Target, a Knr4/Smi1-like domain-containing protein from Acinetobacter (possibly a single domain of it): MDVINKIKSKLQKQNVSLNTPATWQEILAFEYKYQVKLSPILRTYFLEFNGIANRDMDDNYFTFLSLADFQLFESISSYYDKDKHLYPNCFVFSDYLVWCWGYVVQLDQLGLDGVVYHVGGSSKRKIADSFTAFLQQYLIDSNELL

Starting design, a minibinder of 70 residues: MTLKQQLKAALKAFDKAGYDGDKEKVIKYFEKAVELARQIGEENGTKDIEPFVELIRLALDKKLAAIANQ

Co-folded model of the target and the binder:
Amino acid sequence: MDVINKIKSKLQKQNVSLNTPATWQEILAFEYKYQVKLSPILRTYFLEFNGIANRDMDDNYFTFLSLADFQLFESISSYYDKDKHLYPNCFVFSDYLVWCWGYVVQLDQLGLDGVVYHVGGSSKRKIADSFTAFLQQYLIDSNELL
Amino acid sequence: MTLKQQLKAALKAFDKAGYDGDKEKVIKYFEKAVELARQIGEENGTKDIEPFVELIRLALDKKLAAIANQ
Repeated sequence: MDVINKIKSKLQKQNVSLNTPATWQEILAFEYKYQVKLSPILRTYFLEFNGIANRDMDDNYFTFLSLADFQLFESISSYYDKDKHLYPNCFVFSDYLVWCWGYVVQLDQLGLDGVVYHVGGSSKRKIADSFTAFLQQYLIDSNELL
Repeated sequence: MTLKQQLKAALKAFDKAGYDGDKEKVIKYFEKAVELARQIGEENGTKDIEPFVELIRLALDKKLAAIANQ
């Protein structure tokens, strides 16, 4: 069972409502708009469960955002404005406890499994080598994500 | 333990206290989580932690109401 299916199962057991899965047409529109290619794991994430509904949190206070809410960190005016230039091509997919801190994933044109950064500290901080690694750490409730 | 680790631990204790029906611990760990959030906000230079505090306060009210209905 892949990491996406394990997360989906975990969230459903918590009675957390998930968003309607994204469509392939929405994925292609996103990639065209931003001139990027989503990694296979990110495509599966959006096509399988597409984040948590209503910007709610799971039992561990994480949000997971839908494709529609998956935005460039640079374009979000209300969070950490002074640090936005440090995170080019990074997209927000999650936060902890209503932006007590946040998580961004770096995208590219090749569809590589991008680096994840923690946002909400004094300096740029890599939190995981890939989105896959982030999800694996999330599954085990790892303090490495803090 | 870092402040973020302490906050995570406080929130887990808050949730367990709610599940256990322990009113005193629910209030204790609510207050601890708020204080830790303020310290984290100061460290991060975060403009406003009030949305976070309000979310935990709503969770507090829900837990206290559940305990009162036992």

The site is built mostly from loops and strands of the target. Binder helix 1 runs past the target's Y61, Y96, L97, W101 and L146 and makes polar contacts with N60, H118, D141 and N143. Helix 2 reaches target G120, and helix 3 meets target M57 and L97. All structures and changes in binding described here are computed, and none has been confirmed by measurement. Every mutation is in the binder, and each variant is compared with the incumbent, the best design up to that point.

Per the model, K4N and F52Y together probably raise affinity, and this variant becomes the incumbent. In helix 1, K4 held its positive charge near the target's R125. N4 removes that like-charge pairing, keeps the contacts with target W101 and L146 and the hydrogen bond to H118, and also bonds to the L146 backbone. In helix 3, F52 touched only target L97, whereas Y52 extends across V98, W99 and C100 as well. Binder I40 also comes against target C100. Either mutation could account for the gain.

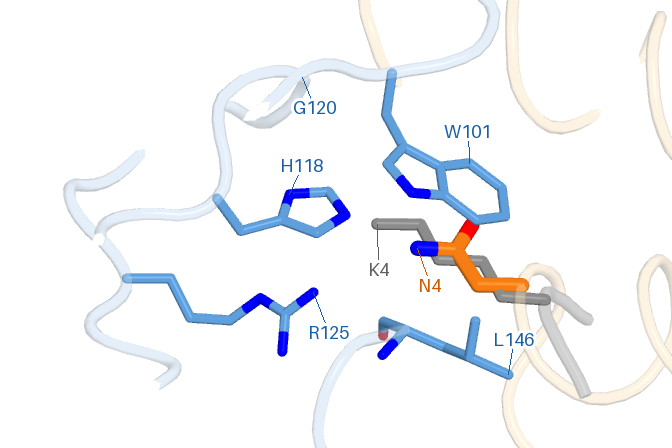
K4N near target W101, H118, R125 and L146, with the old side chain gray, the new one orange and target residues blue. Dashes in these pictures mark polar contacts in a single prediction; only those that persist from model to model count as bonds in the text.

If N44L is introduced, the predicted result is a severe impairment. N44, in helix 2, lies against target Y80 and G120 and hydrogen-bonds to the G120 backbone. Leucine is similar in size but cannot make that bond, which may be why the model finds no reliable placement for the variant.

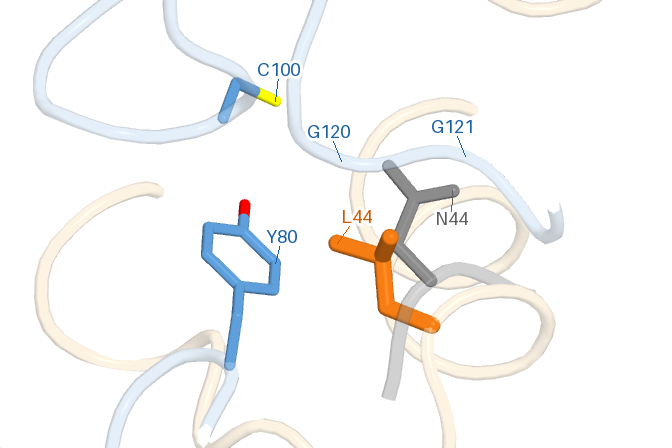
N44L beside target Y80, C100, G120 and G121.

N44H is expected to make the binder far less potent than the incumbent, and again the complex is uncertain. Histidine can form hydrogen bonds, so polarity alone seems insufficient. The size and geometry of the asparagine amide probably suit the approach to the target backbone, and N44 stays.

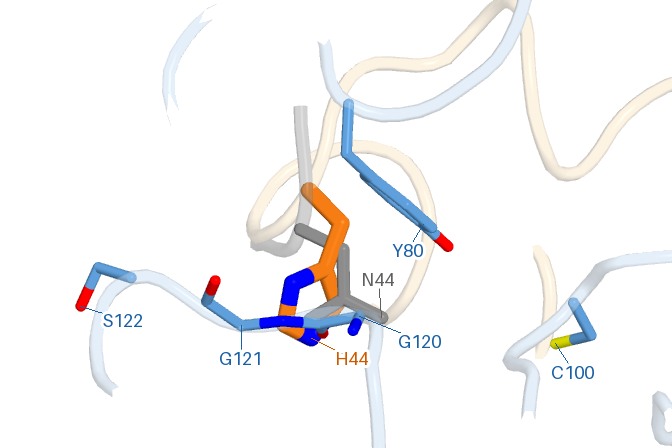
N44H overlaid on the earlier pose, near target Y80, C100 and G120.

L11I, in helix 1, greatly weakens modelled binding. L11 nests among the target's Y61, Y96 and L97, while the I11 variant has no dependable binding mode. Isoleucine is just as hydrophobic but branches at the β-carbon, next to the backbone, where its bulk may fit this patch poorly.

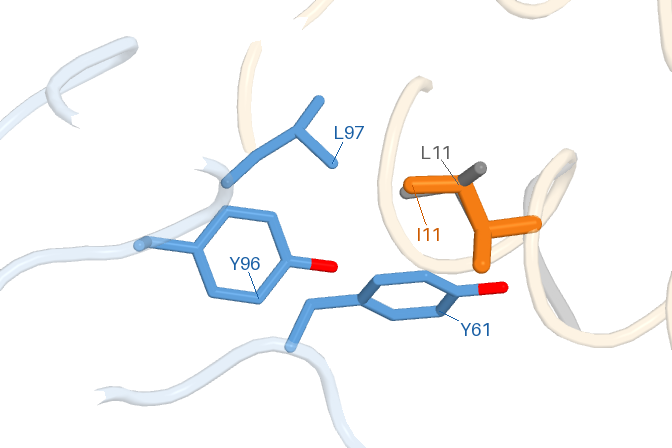
L11I overlaid on the earlier pose, near target Y61, Y96 and L97.

The I40Y variant is predicted to bind much less tightly than the incumbent. I40, in helix 2, rests against target C100 and W101. With tyrosine the model cannot settle on a complex, plausibly because a long, rigid ring does not fit where the compact isoleucine did.

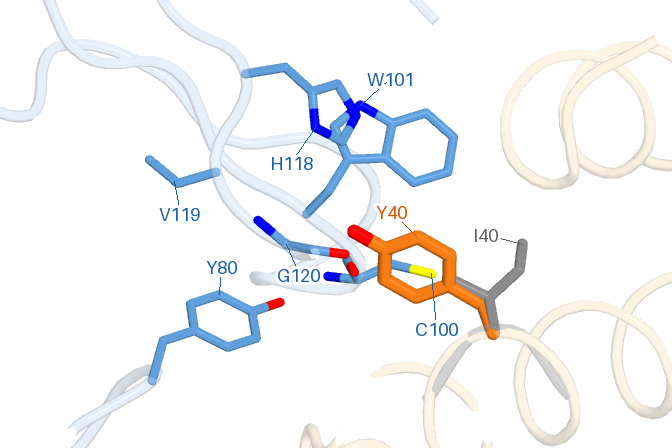
I40Y overlaid on the earlier pose, near target Y80, C100, W101 and G120.

According to the model, N4Q probably lowers affinity. Q4 still touches target W101, H118 and L146, and binder L55 gains contact with target L97, but the hydrogen bonds to H118 and the L146 backbone disappear. An extra methylene seems to carry the amide past its partners, so N4 is retained.

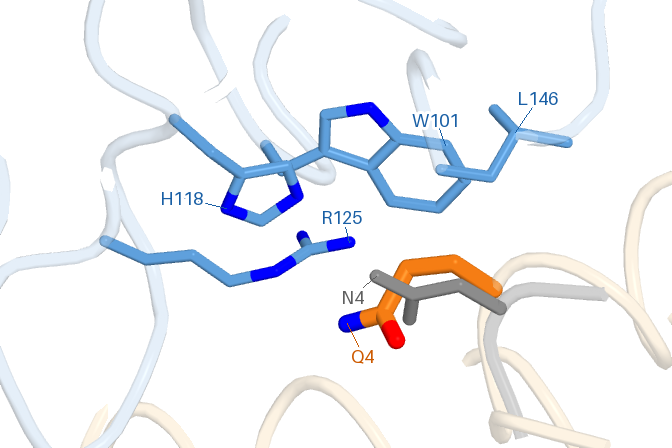
N4Q among target W101, H118, R125 and L146.

With L11V, the computed verdict is a large loss of binding, with no trustworthy pose. Valine shares the β-branch of isoleucine and has less reach toward target Y61, Y96 and L97. Both results suggest that this position needs bulk farther from the helix.

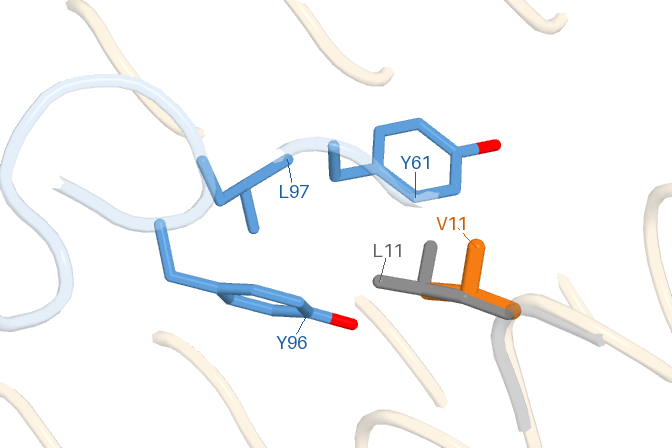
L11V overlaid on the earlier pose, near target Y61, Y96 and L97.

L11W may make the binder more potent, by the model's estimate, and it is carried forward. W11 keeps contact with target Y61 and L97, gives up Y96, and gains a backbone hydrogen bond with Y61. Binder L7 now meets target L97 and C100, and K12 bonds to the target's D59 backbone, although K8 and K12 lose their salt bridges to D141. Tryptophan, like leucine, has no β-branch, and the new contacts apparently outweigh those lost.

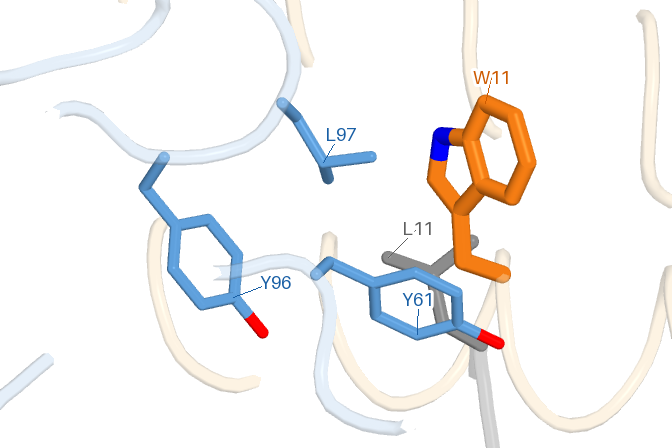
L11W against target Y61, Y96 and L97.

T46F, in the loop after helix 2, sharply weakens predicted binding. T46 has no lasting contact with the target. F46 reaches target Y79, but binder Y52 loses target L97. The ring may gain a peripheral contact at the expense of a more valuable one.

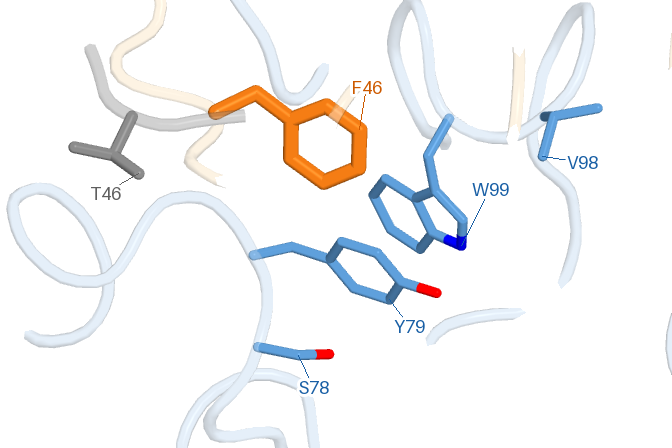
T46F near target S78, Y79, V98 and W99, with the old binder overlaid on the new pose.

The D15N variant is expected to bind far less tightly than the incumbent. D15, in helix 1, hydrogen-bonds to target Y61, whereas N15 turns to the D59 backbone. Binder W11 loses its bond with Y61, and K12 its bonds to target D59 and N60. K8 regains target D141 and L7 touches Y96, but these do not compensate. A carboxylate is a stronger acceptor than an amide and may anchor this end of the helix.

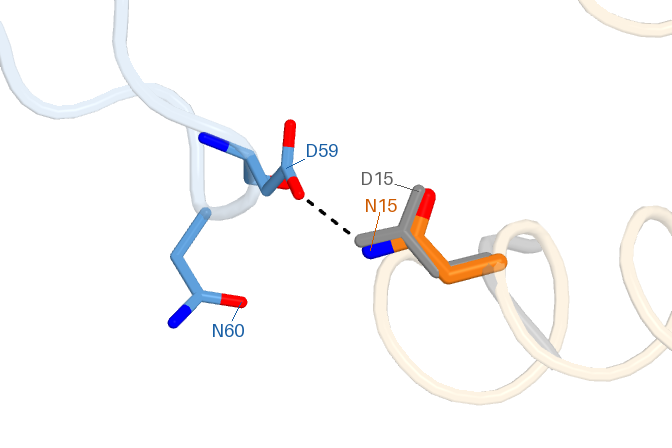
D15N near target D59 and N60, with the old binder overlaid on the new pose.

In the model, I56V probably boosts affinity, and the variant takes over as incumbent. Neither residue at this helix 3 position touches the target consistently. Elsewhere, binder T46 gains target Y80 and Q5 loses target L146. The contacts do not explain the gain, though a smaller side chain might let the helices settle differently.

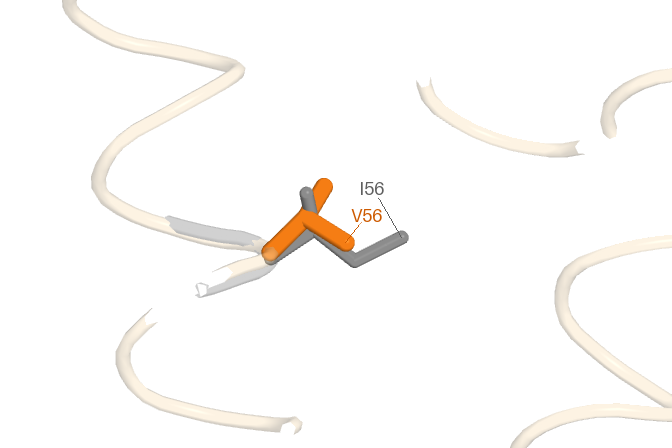
I56V, with no target residue close enough to be drawn.

If T46F is introduced into this new incumbent, the prediction is again a severe impairment. T46 now touches target Y80, and phenylalanine leaves the model without a credible complex. The ring is unfavorable in both backgrounds, which suggests that this loop accommodates a small residue more easily.

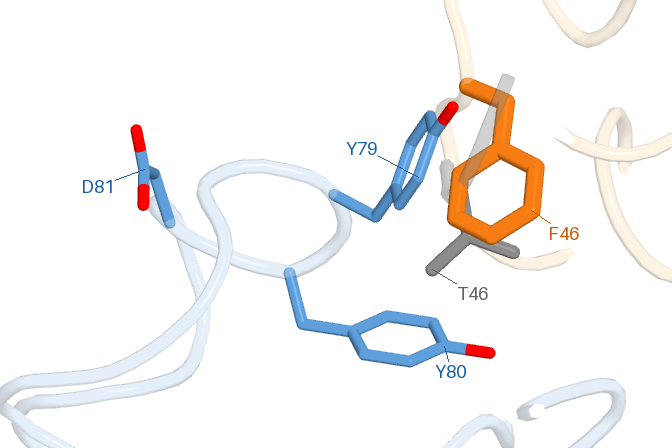
T46F beside target Y79, Y80 and D81.

D15N, now alongside V56, is computed to leave the binder far less potent. N15 again trades target Y61 for the D59 backbone, W11 and K12 lose the same hydrogen bonds as before, and the binder shifts on the target. The repetition supports the idea that D15 holds its neighbors in register.

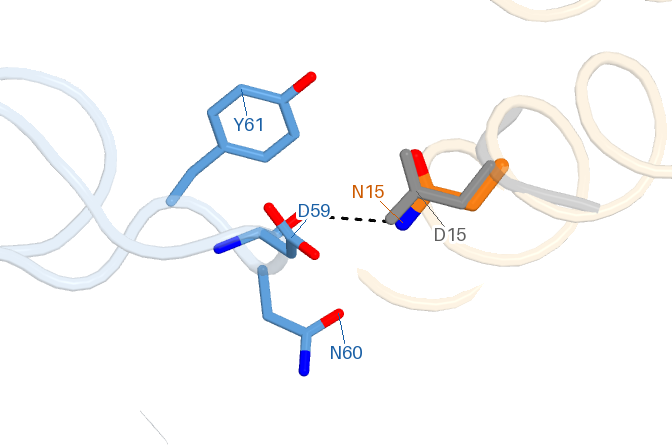
D15N near target D59, N60 and Y61, with the old binder overlaid on the new pose.

I40M, in helix 2, greatly weakens binding in the prediction and yields no reliable pose. By now I40 only grazes target C100, W101 and G120, so lost contacts explain little. Methionine and tyrosine are both longer than isoleucine, and a compact residue may be needed to seat the helix.

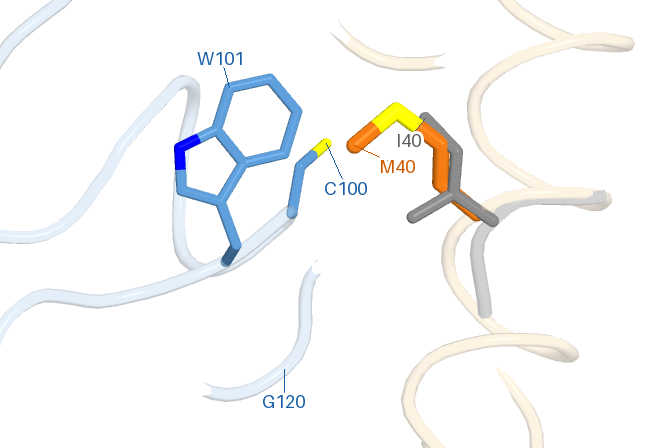
I40M overlaid on the earlier pose, near target C100, W101 and G120.

The Y52F variant is modelled as binding much less tightly than the incumbent, and its placement is uncertain. Y52 lies against target L97 and C100, and this reversion removes only its hydroxyl. The group evidently matters in this background, though no hydrogen bond to the target appears that would explain why.

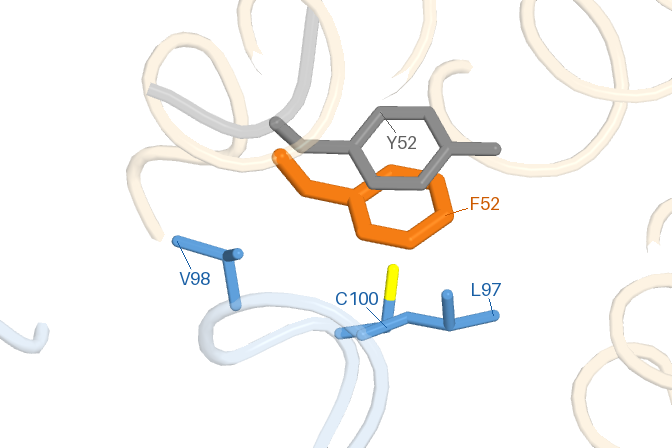
Y52F overlaid on the earlier pose, near target L97, V98 and C100.

Per the model, E43A with L55Q probably lowers affinity by a wide margin, leaving no convincing complex. E43, in helix 2, only brushes target S122, while L55, in helix 3, covers target M57, L97 and V98. A polar amide on that hydrophobic surface is the likelier cause, but the pair cannot be separated.

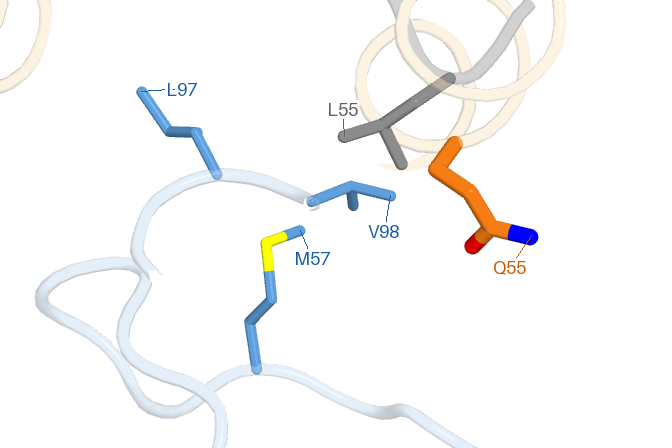
L55Q beside target M57, L97 and V98.

With K8E, the expected verdict is a large impairment, and no dependable pose emerges. K8, in helix 1, hydrogen-bonds to target N143 and lies along L146. Glutamate cannot donate that bond and brings a negative charge toward the target's D141, which probably repels it.

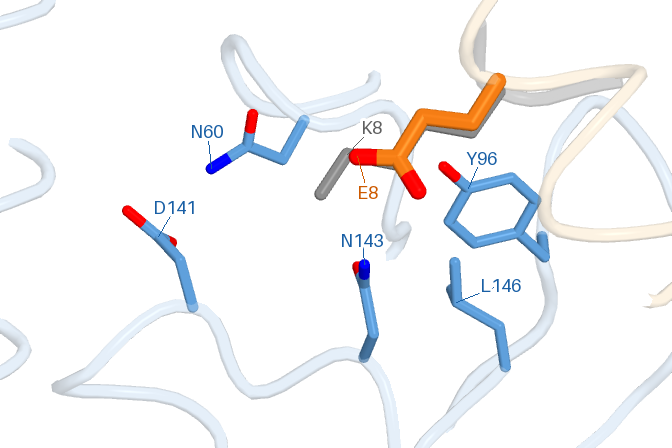
K8E overlaid on the earlier pose, near target D141, N143 and L146.

G41F is predicted to make the binder more potent, and it joins the incumbent. G41, in helix 2, has no side chain and no steady contact with the target. F41 reaches target W99 and C100, while binder T46 loses target Y80. The ring probably fills an empty space over a nonpolar surface, and replacing glycine may also steady the helix.

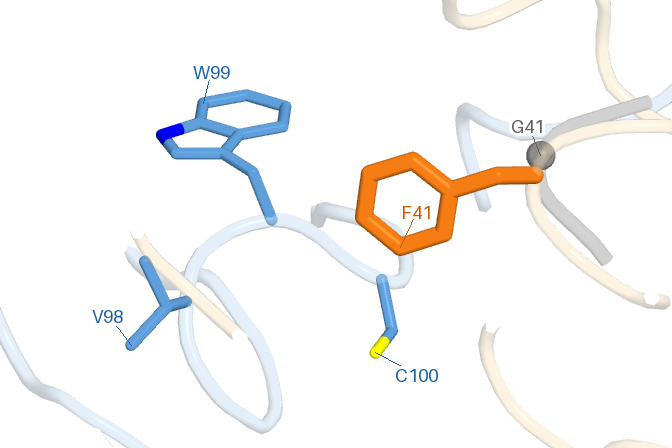
G41F beside target V98, W99 and C100.

W11L, a reversion in helix 1, strengthens modelled binding and is kept. The binder shifts, and L11 again meets target Y61, Y96 and L97, while K8 and K12 recover their salt bridges to target D141. The costs include the backbone bond between position 11 and Y61, the K12 bond to target D59, and the contact of Y52 with target L97. Tryptophan was favored before V56 and F41 arrived, so the preference between these two residues appears to depend on how the other helices sit.

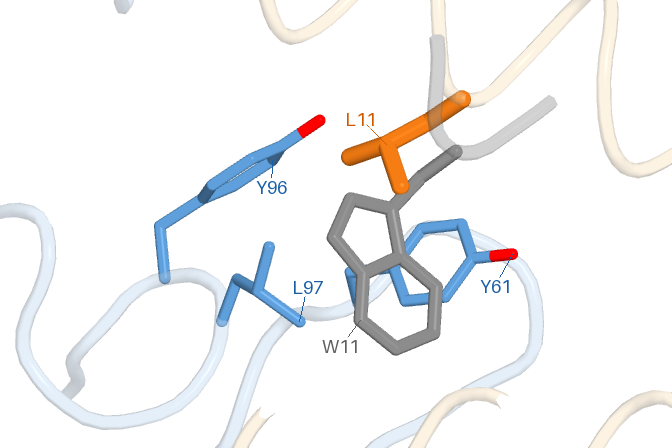
W11L against target Y61, Y96 and L97.

The best design overall carries K4N, G41F, F52Y and I56V: MTLNQQLKAALKAFDKAGYDGDKEKVIKYFEKAVELARQIFEENGTKDIEPYVELVRLALDKKLAAIANQ

It is predicted to bind far better than the starting design, and the model is confident in its interface. In the shifted pose, F41 lies against target V98 and C100, Y52 against Y79, and V56 against L97 and V98. N44 now hydrogen-bonds to target Y80 and the C100 backbone.

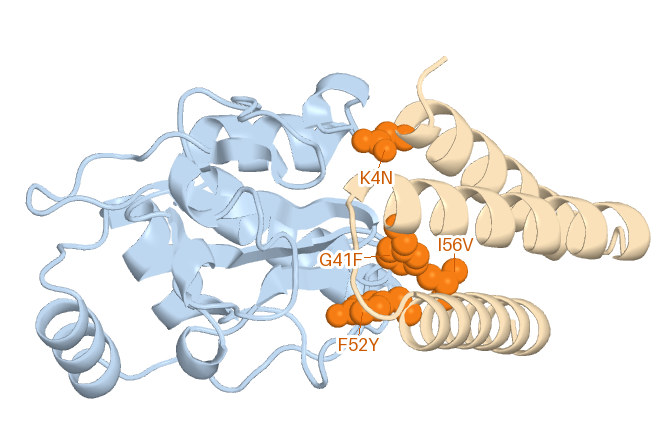
The whole final complex, with the target pale blue, the binder pale orange and the side chains that differ from the start as orange spheres.

For this target, the predictions favor a binder that covers the nonpolar surface formed by Y61 and the stretch from Y96 to W101. In the binder, that means leucine at 11 (or tryptophan in some backgrounds), a compact isoleucine at 40, phenylalanine at 41, tyrosine at 52, valine at 56 and probably a hydrophobic residue at 55. Around this core they favor closely matched polar groups: asparagine at 4 and 44, aspartate at 15 for target Y61, and lysines at 8 and 12 facing target D141. They disfavor β-branching at 11, longer side chains at 40, a bulky ring at 46 and negative charge at 8. Even conservative changes, such as lengthening the amide at 4, neutralizing the acid at 15 or removing the hydroxyl at 52, are predicted to cost affinity.